The starting design is a 118-residue nanobody directed at a FeoA-like domain-containing ferrous iron transporter protein from Clostridium. All structures and shifts in binding described here are computed predictions, not observations.

Target: MTIYNMKVGQTGTVRDIIGDPRLAKRLKALGCVKGTQVKIKLVAPLGDPILISFRGFDLAIRKNDAKNIYLNV

Starting design: QVQLQESGGGLVQPGGSLRLSCAASGSLSSDYYIGWYRQVPGKERELVATITGDGKANFADSARGRFTISRGNAKNTVYLQMNNLKPEDTAVYYCWSVRVYVPTNQTWGQGTQVTVSS

Co-folded model of the target and the binder:
């Protein structure tokens, strides 16, 4: 299940990040890697952007990137 | 992190119009989403409209068809045009922005009161 398909308040653990390797590098630098627990905090109109939280802080993600982040729910 | 200053709130009769402005302290790149939340006393803030750095606008169902959101020519100002206002639109309106992929980078304005009364 991708972050894009999740609802506010749902949690999951990062399974895989596909597509643009710059997305994976950026998330890794922030401590969001395979196994990291993520919570959906806010879904803006039409799913863009989406705010997630992990490790005590929030991060805004574009819709197209949210479609490439897979979680185990 | 940018600072946001709202203006344009006030008292208007039902069916009237108001234009809210949100001025940002710095240049807004395509990394930023800017939008408007509103808060009715006793309720949580709700997101009304957003606009991206490249001009794509999205609206909550309650605003669709009555509100428009745009960026000014200088691109440091965002406008919320509110038409056909109803008493249910009475709230404090907050400008909001977030920069994608910057941790904990949400910014709120101080709020501007919009009152729609017959």
């Amino acid at each position: 299940m991708t972050i894009y398909n999740m609802k506010v308040g749902q949690t999951g653990t990062v399974r895989d990040i596909i597509g643009d390797p710059r997305l994976a590098k950026r998330l890794k630098a922030l401590g969001c890697v395979k196994g990291t627990q993520v919570k959906i905090k806010l879904v803006a109109p039409l799913g863009d952007p989406i705010l997630i939280s992990f490790r005590g802080f929030d991060l805004a993600i574009r819709k197209n990137d949210a479609k490439n982040i897979y979680l185990n729910v | 992190q940018v600072q946001l200053q709202e203006s344009g709130g006030g008292l208007v009769q039902p069916g009237g119009s108001l234009r809210l402005s949100c001025a940002a302290s710095g240049s807004l790149s395509s990394d930023y989403y800017i939008g408007w939340y509103r808060q009715v006393p006793g309720k949580e803030r709700e997101l009304v409209a957003t606009i991206t750095g490249d001009g794509k606008a999205n609206f909550a169902d309650s605003a669709r068809g009555r509100f428009t959101i745009s960026r000014g020519n200088a691109k440091n100002t965002v406008y919320l045009q509110m038409n056909n206002l109803k008493p249910e639109d009475t709230a404090v309106y907050y400008c909001w922005s977030v920069r994608v992929y910057v941790p904990t980078n949400q910014t709120w304005g101080q709020g501007t009161q919009v009152t729609v009364s017959s």

Numbering is sequential along each chain, and residues are the binder's unless marked as the target's. CDR3 pairs backbone to backbone with a target strand, Y101 bonding to target A60 and T104 to target D58. Between them, P103 rests against target L30, F57 and L59. In CDR1, D31 forms a salt bridge with target R62, and Y33 hydrogen-bonds to target D48. Framework L47 and N58 of CDR2 meet the target loop around P45. Each trial alters the best design so far, called the template.

Trial 1. Does the Y33H+N58F+V100P variant retain less affinity for the target than the template?

Result: Yes, it is predicted to retain less. H33 still touches target P49 but gives up the hydrogen bond to target D48, and D31 loses its salt bridge. F58 and P100 keep their predecessors' partners. The lost polar contacts may be the cost, though no single change can be blamed.

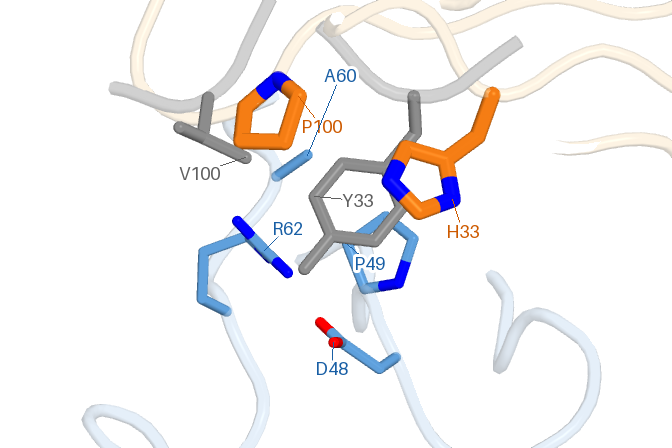
V100P and Y33H near target D48, P49, A60 and R62, with old side chains gray, new ones orange and target residues blue. In every panel, a dashed line is a polar contact in that particular model; the text goes by what most predictions agree on, which may be fewer bonds.

Trial 2. Does S30N+Y33W+T50S damage the interface?

Result: Yes, predicted binding suffers. W33 spreads over target L42, A44, P49 and A60 but makes no bond to target D48. V98 shifts from target A60 to L51, and D31 loses its salt bridge, suggesting that the larger ring disturbs its neighbors. Positions 30 and 50 make little contact either way.

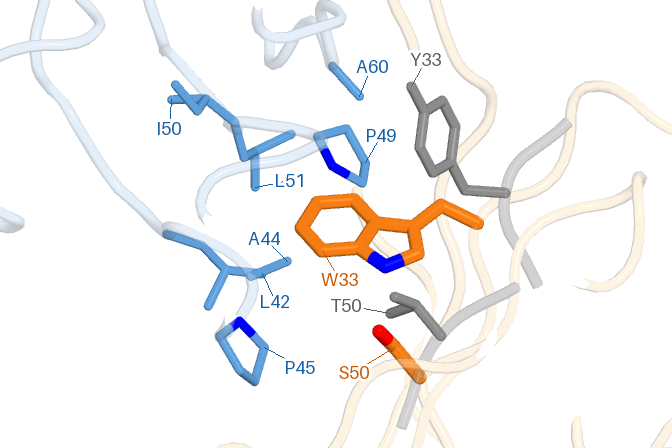
Y33W and T50S near target L42, A44, P45, P49 and A60.

Trial 3. Would the Y101H variant be preferred over the template for engaging the target?

Result: No, the template is predicted to bind better. Y101 lies against target L23, R26 and I61 and hydrogen-bonds to target D65 and the backbone of target R62. The variant cannot be placed reliably, but the shorter, more polar histidine plausibly fails to span this site.

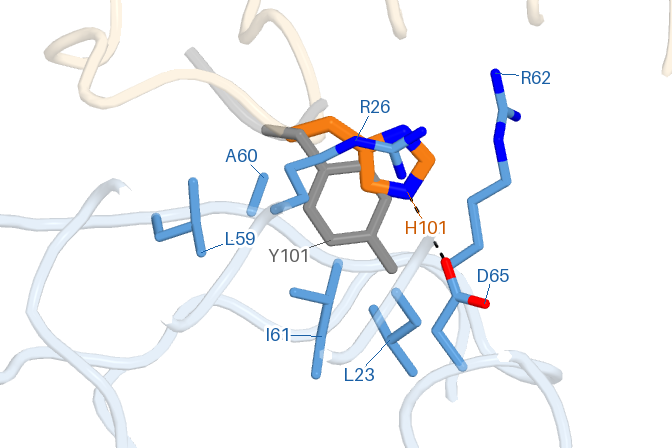
Y101H among target L23, R26, I61, R62 and D65.

Trial 4. If the template acquires Q106E, which direction would binding move?

Result: Upward, by prediction. Glutamate keeps glutamine's contact with target L51 and adds a salt bridge to target K41. That attraction apparently outweighs the like charge of nearby target D58. Q106E joins the template.

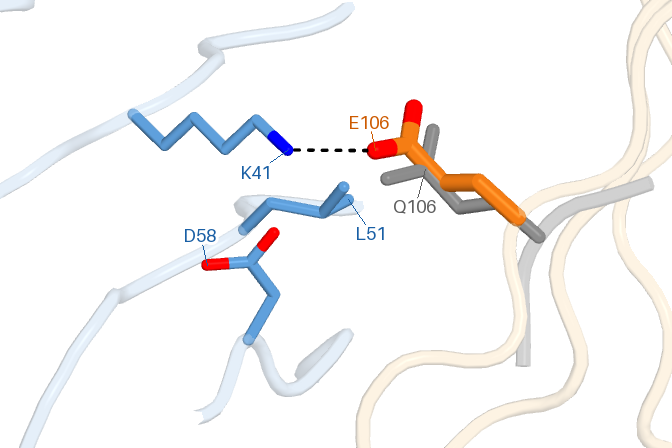
Q106E beside target K41, L51 and D58.

Trial 5. Does N58W+F59V leave less affinity than the template has?

Result: Yes, far less is predicted. W58 covers target P45 and L46, as asparagine does, while V59 drops a marginal contact with target P45. Elsewhere, L47, Y101 and E106 part from target A44, L23 and L51 respectively, so the pair may shift how the binder sits.

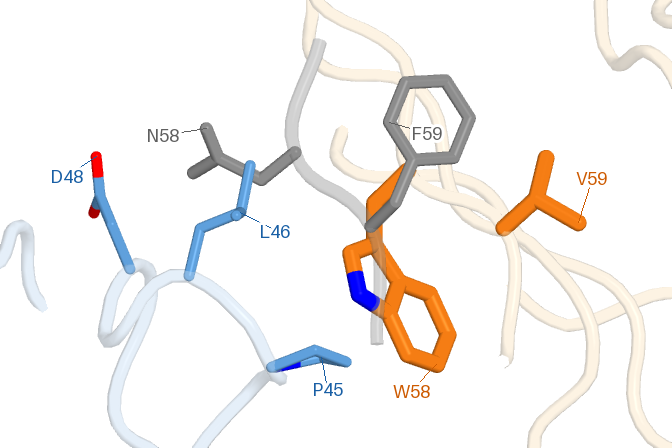
N58W and F59V near target P45, L46 and D48.

Trial 6. Is the interface harmed by V102I+T104V+E106Q?

Result: Yes, modelled binding suffers greatly. V104 lacks threonine's hydrogen bonds to the backbone of target D58, Q106 forfeits the salt bridge to target K41, and W96 leaves target L42. Position 102 stays peripheral. Loosened strand pairing probably compounds the loss of a favorable charge.

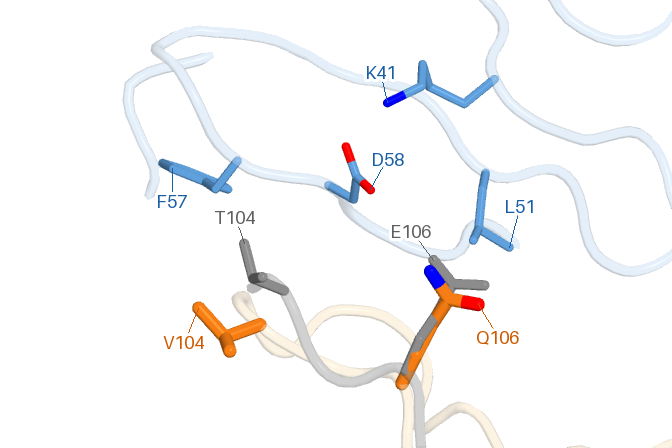
E106Q and T104V near target K41, L51, F57 and D58.

Trial 7. Would N58G+P103L be preferred over the template?

Result: Yes, it is expected to bind better. L103 keeps proline's partners and also reaches target F54, plausibly filling this hydrophobic patch more fully. G58 only grazes the target loop, while T50 settles onto target P45 and Y101 leaves target L23. Either change could supply the gain, and both are carried forward.

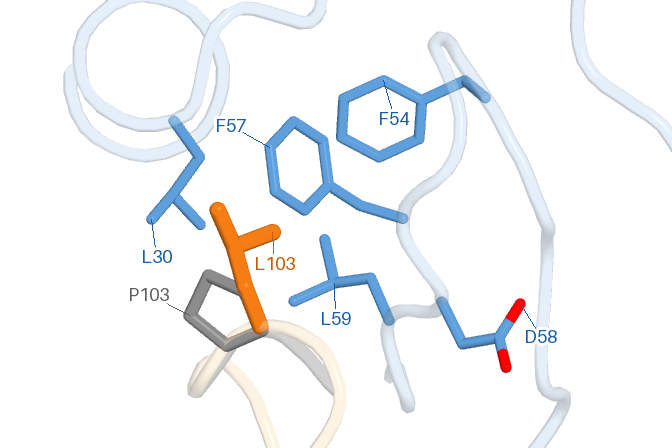
P103L beside target L30, F54, F57 and L59.

Trial 8. Suppose the template acquires N105G: where would binding move?

Result: Probably nowhere; the prediction stays about flat. Neither residue holds a lasting contact with the target. T104 loses a hydrogen bond to target D58 but keeps its backbone pairing. The template retains N105.

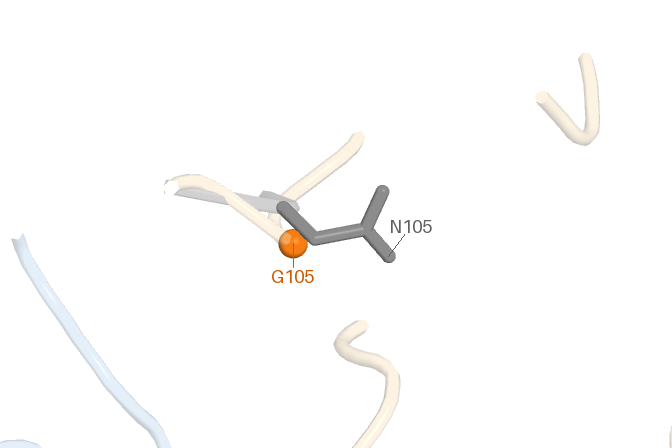
N105G, with no target residue close enough to be drawn.

Trial 9. Does the D31E+G58W variant retain less affinity than the template?

Result: Yes, its computed affinity is lower. E31 keeps the negative charge yet loses the salt bridge to target R62. W58 gains contact with target P45 and L46, but T50 leaves target P45 and L47 leaves target L42 and A44. Bulk at 58 may prop these surfaces apart.

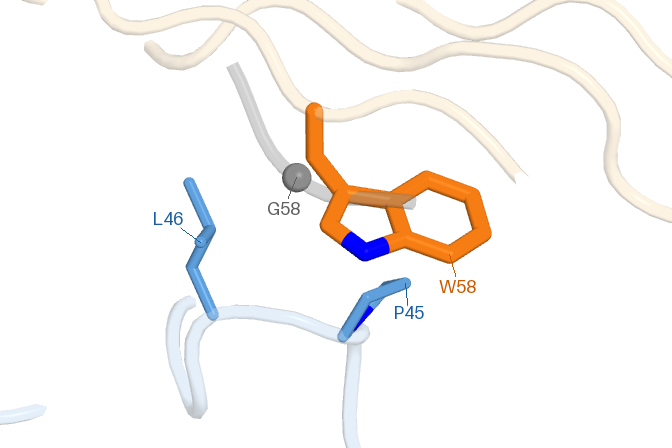
G58W beside target P45 and L46.

Trial 10. Would Y33A+V102L damage the interface?

Result: Yes, predicted binding suffers badly. Alanine removes a ring that lies on target D48 and P49 and a hydroxyl that can bond to target D48 and R62. V102 only brushes the target in the template, which makes Y33A the likelier cause, but the variant has no dependable structure to confirm this.

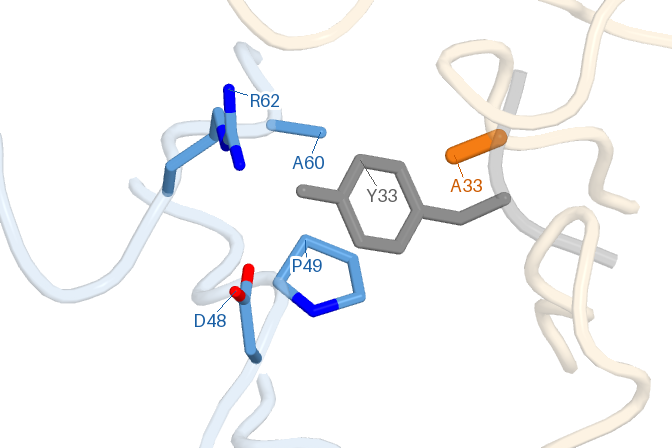
Y33A near target D48, P49, A60 and R62.

Trial 11. Would Y33Q be favored over the template for engaging the target?

Result: No, the template is predicted to bind far better. Q33 touches target P49 and bonds to the backbone of target D48, but loses tyrosine's bond to target R62. D31 loses its salt bridge, and L47 leaves target L42 and A44. A flexible polar chain seems a poor substitute for the ring.

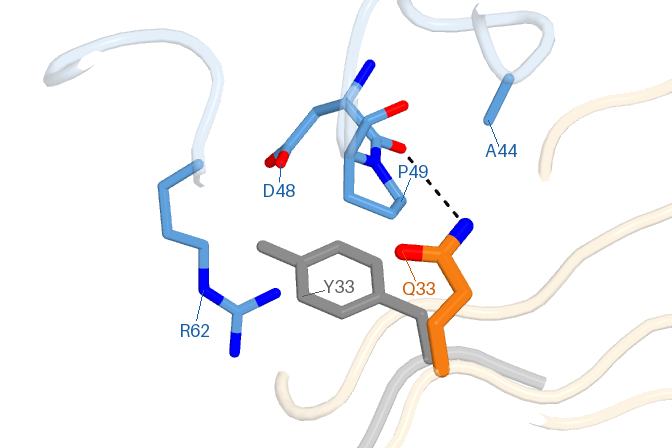
Y33Q near target A44, D48, P49 and R62.

Trial 12. With T52R+V100I, which way would binding move?

Result: Downward, in the prediction. R52 turns a glancing contact into a salt bridge with target D48, and I100 keeps valine's partners, target A60 and R62. S30 gains a hydrogen bond to target R62, while T50 leaves target P45. These contacts do not readily explain the decline.

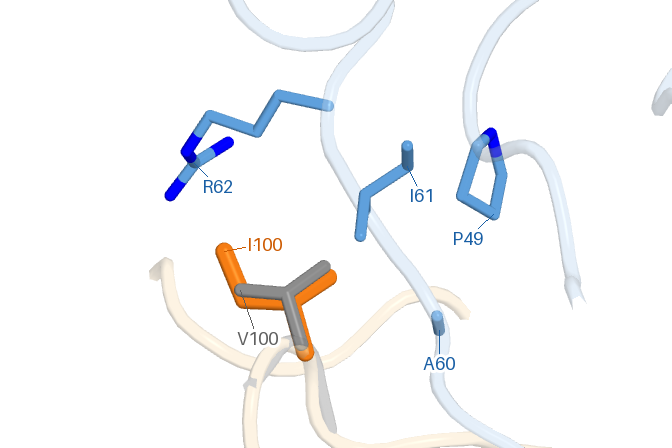
V100I near target P49, A60, I61 and R62.

Trial 13. Does V98W+T104I hold less affinity than the template?

Result: Yes, far less is expected. In the template, the small V98 sits against target A60 and T104 bonds to target D58. The variant's placement is uncertain, so crowding by tryptophan and disrupted strand pairing are only possible explanations.

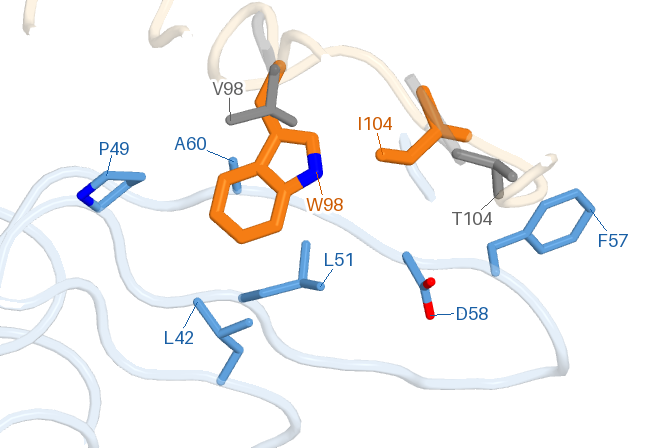
V98W and T104I near target L42, L51, F57, D58 and A60.

Trial 14. Does L103P+T104V weaken the interface?

Result: Yes, computed binding falls sharply. P103 keeps target L30 and F57 but loses target F54 and L59, and V104 again lacks the bonds to target D58. Hydrophobic packing and strand pairing appear to weaken together, and their shares cannot be separated.

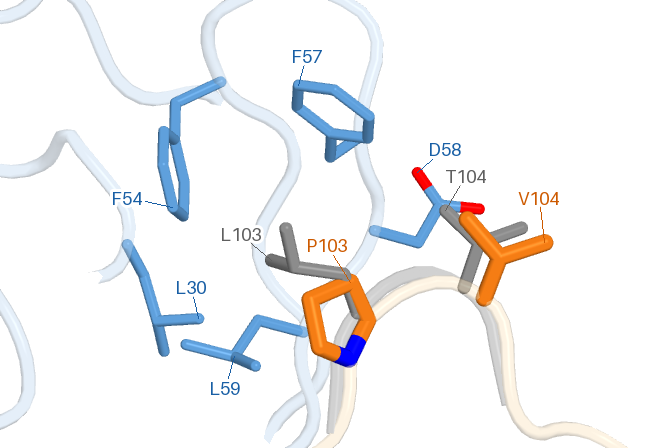
L103P and T104V near target L30, F54, F57, D58 and L59.

Trial 15. Would the F59K+Y101L+L103V variant be preferred over the template?

Result: No, the template is expected to bind better. L101 keeps the backbone pairing with target A60 and finds target L23 and R26, but loses tyrosine's bonds to target R62 and D65. The shorter V103 misses target F54 and L59, while K59 stays marginal. Reduced reach in CDR3 is a plausible cause.

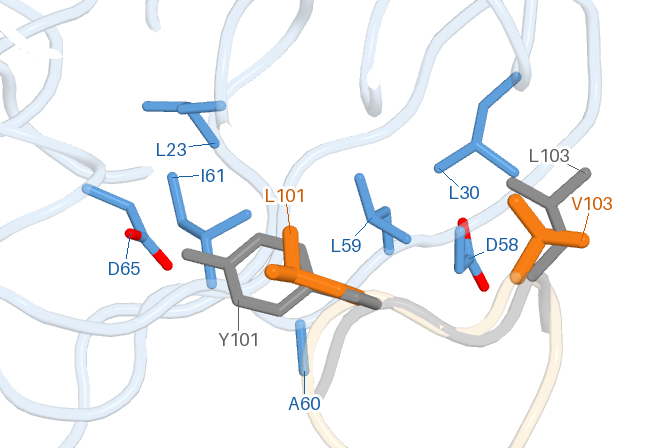
Y101L and L103V near target L23, L30, L59, A60 and D65.

Trial 16. If the template takes on Y33V+T52N+T104N, which direction would binding move?

Result: Upward, according to the model. N104 preserves the bonds to target D58 and adds contact with target F57, while N52 skims the target loop. V33 keeps only target P49, D31 loses its salt bridge, and L103 leaves target F54. A better fit at 104 may offset these losses, though the contacts explain the gain only partly. All three changes enter the template.

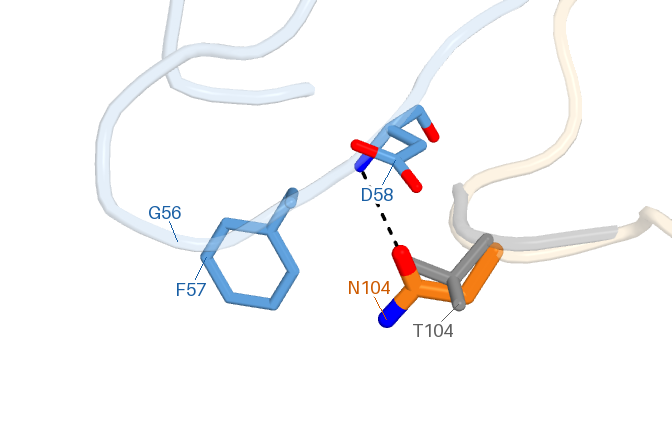
T104N beside target G56, F57 and D58.

Trial 17. Does V33Y+G58N+N105G retain less affinity than the template?

Result: Yes, it is predicted to retain less. Y33 regains its bond to target D48, N58 bonds to the backbone of target P45, L103 recovers target F54, and G105 stays clear. Against that, T50 leaves target P45 and Y101 no longer rests on target R62. The cause is unclear, but added hydrogen bonds evidently do not guarantee improvement.

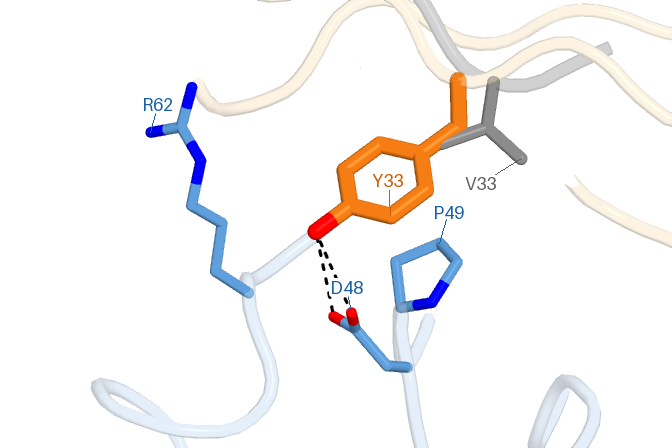
V33Y near target D48, P49 and R62.

The best design is the one from trial 16, carrying Y33V+T52N+N58G+P103L+T104N+Q106E. It is predicted to bind far better than the start, and its interface is modelled with confidence.

Final design: QVQLQESGGGLVQPGGSLRLSCAASGSLSSDYVIGWYRQVPGKERELVATINGDGKAGFADSARGRFTISRGNAKNTVYLQMNNLKPEDTAVYYCWSVRVYVLNNETWGQGTQVTVSS

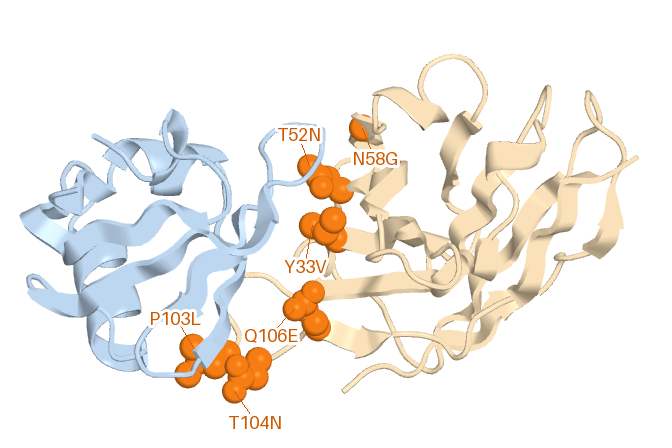
The final complex, with the target pale blue, the binder pale orange and side chains that differ from the start as orange spheres.

The predictions favor a binder whose CDR3 pairs with the target strand at D58 and A60. They favor tyrosine at 101, for its packing and hydrogen bonds, and glutamate at 106, facing target K41; single changes support both. Combined changes point to leucine at 103 for the patch of target L30, F57 and L59, and to a small polar residue, asparagine or threonine, at 104. Valines at 98 and 100 cover target A60, while L47, T50 and W96 together cover target L42, A44 and P45, with glycine at 58 perhaps leaving them room. Position 33 sits on target P49 and accepts tyrosine or, alongside N52 and N104, valine.

The predictions disfavor glutamine at 33 and histidine at 101. With less certainty, since these come only in combination, they also argue against histidine, tryptophan or alanine at 33, aromatic bulk at 58 or 98, and valine or isoleucine at 104.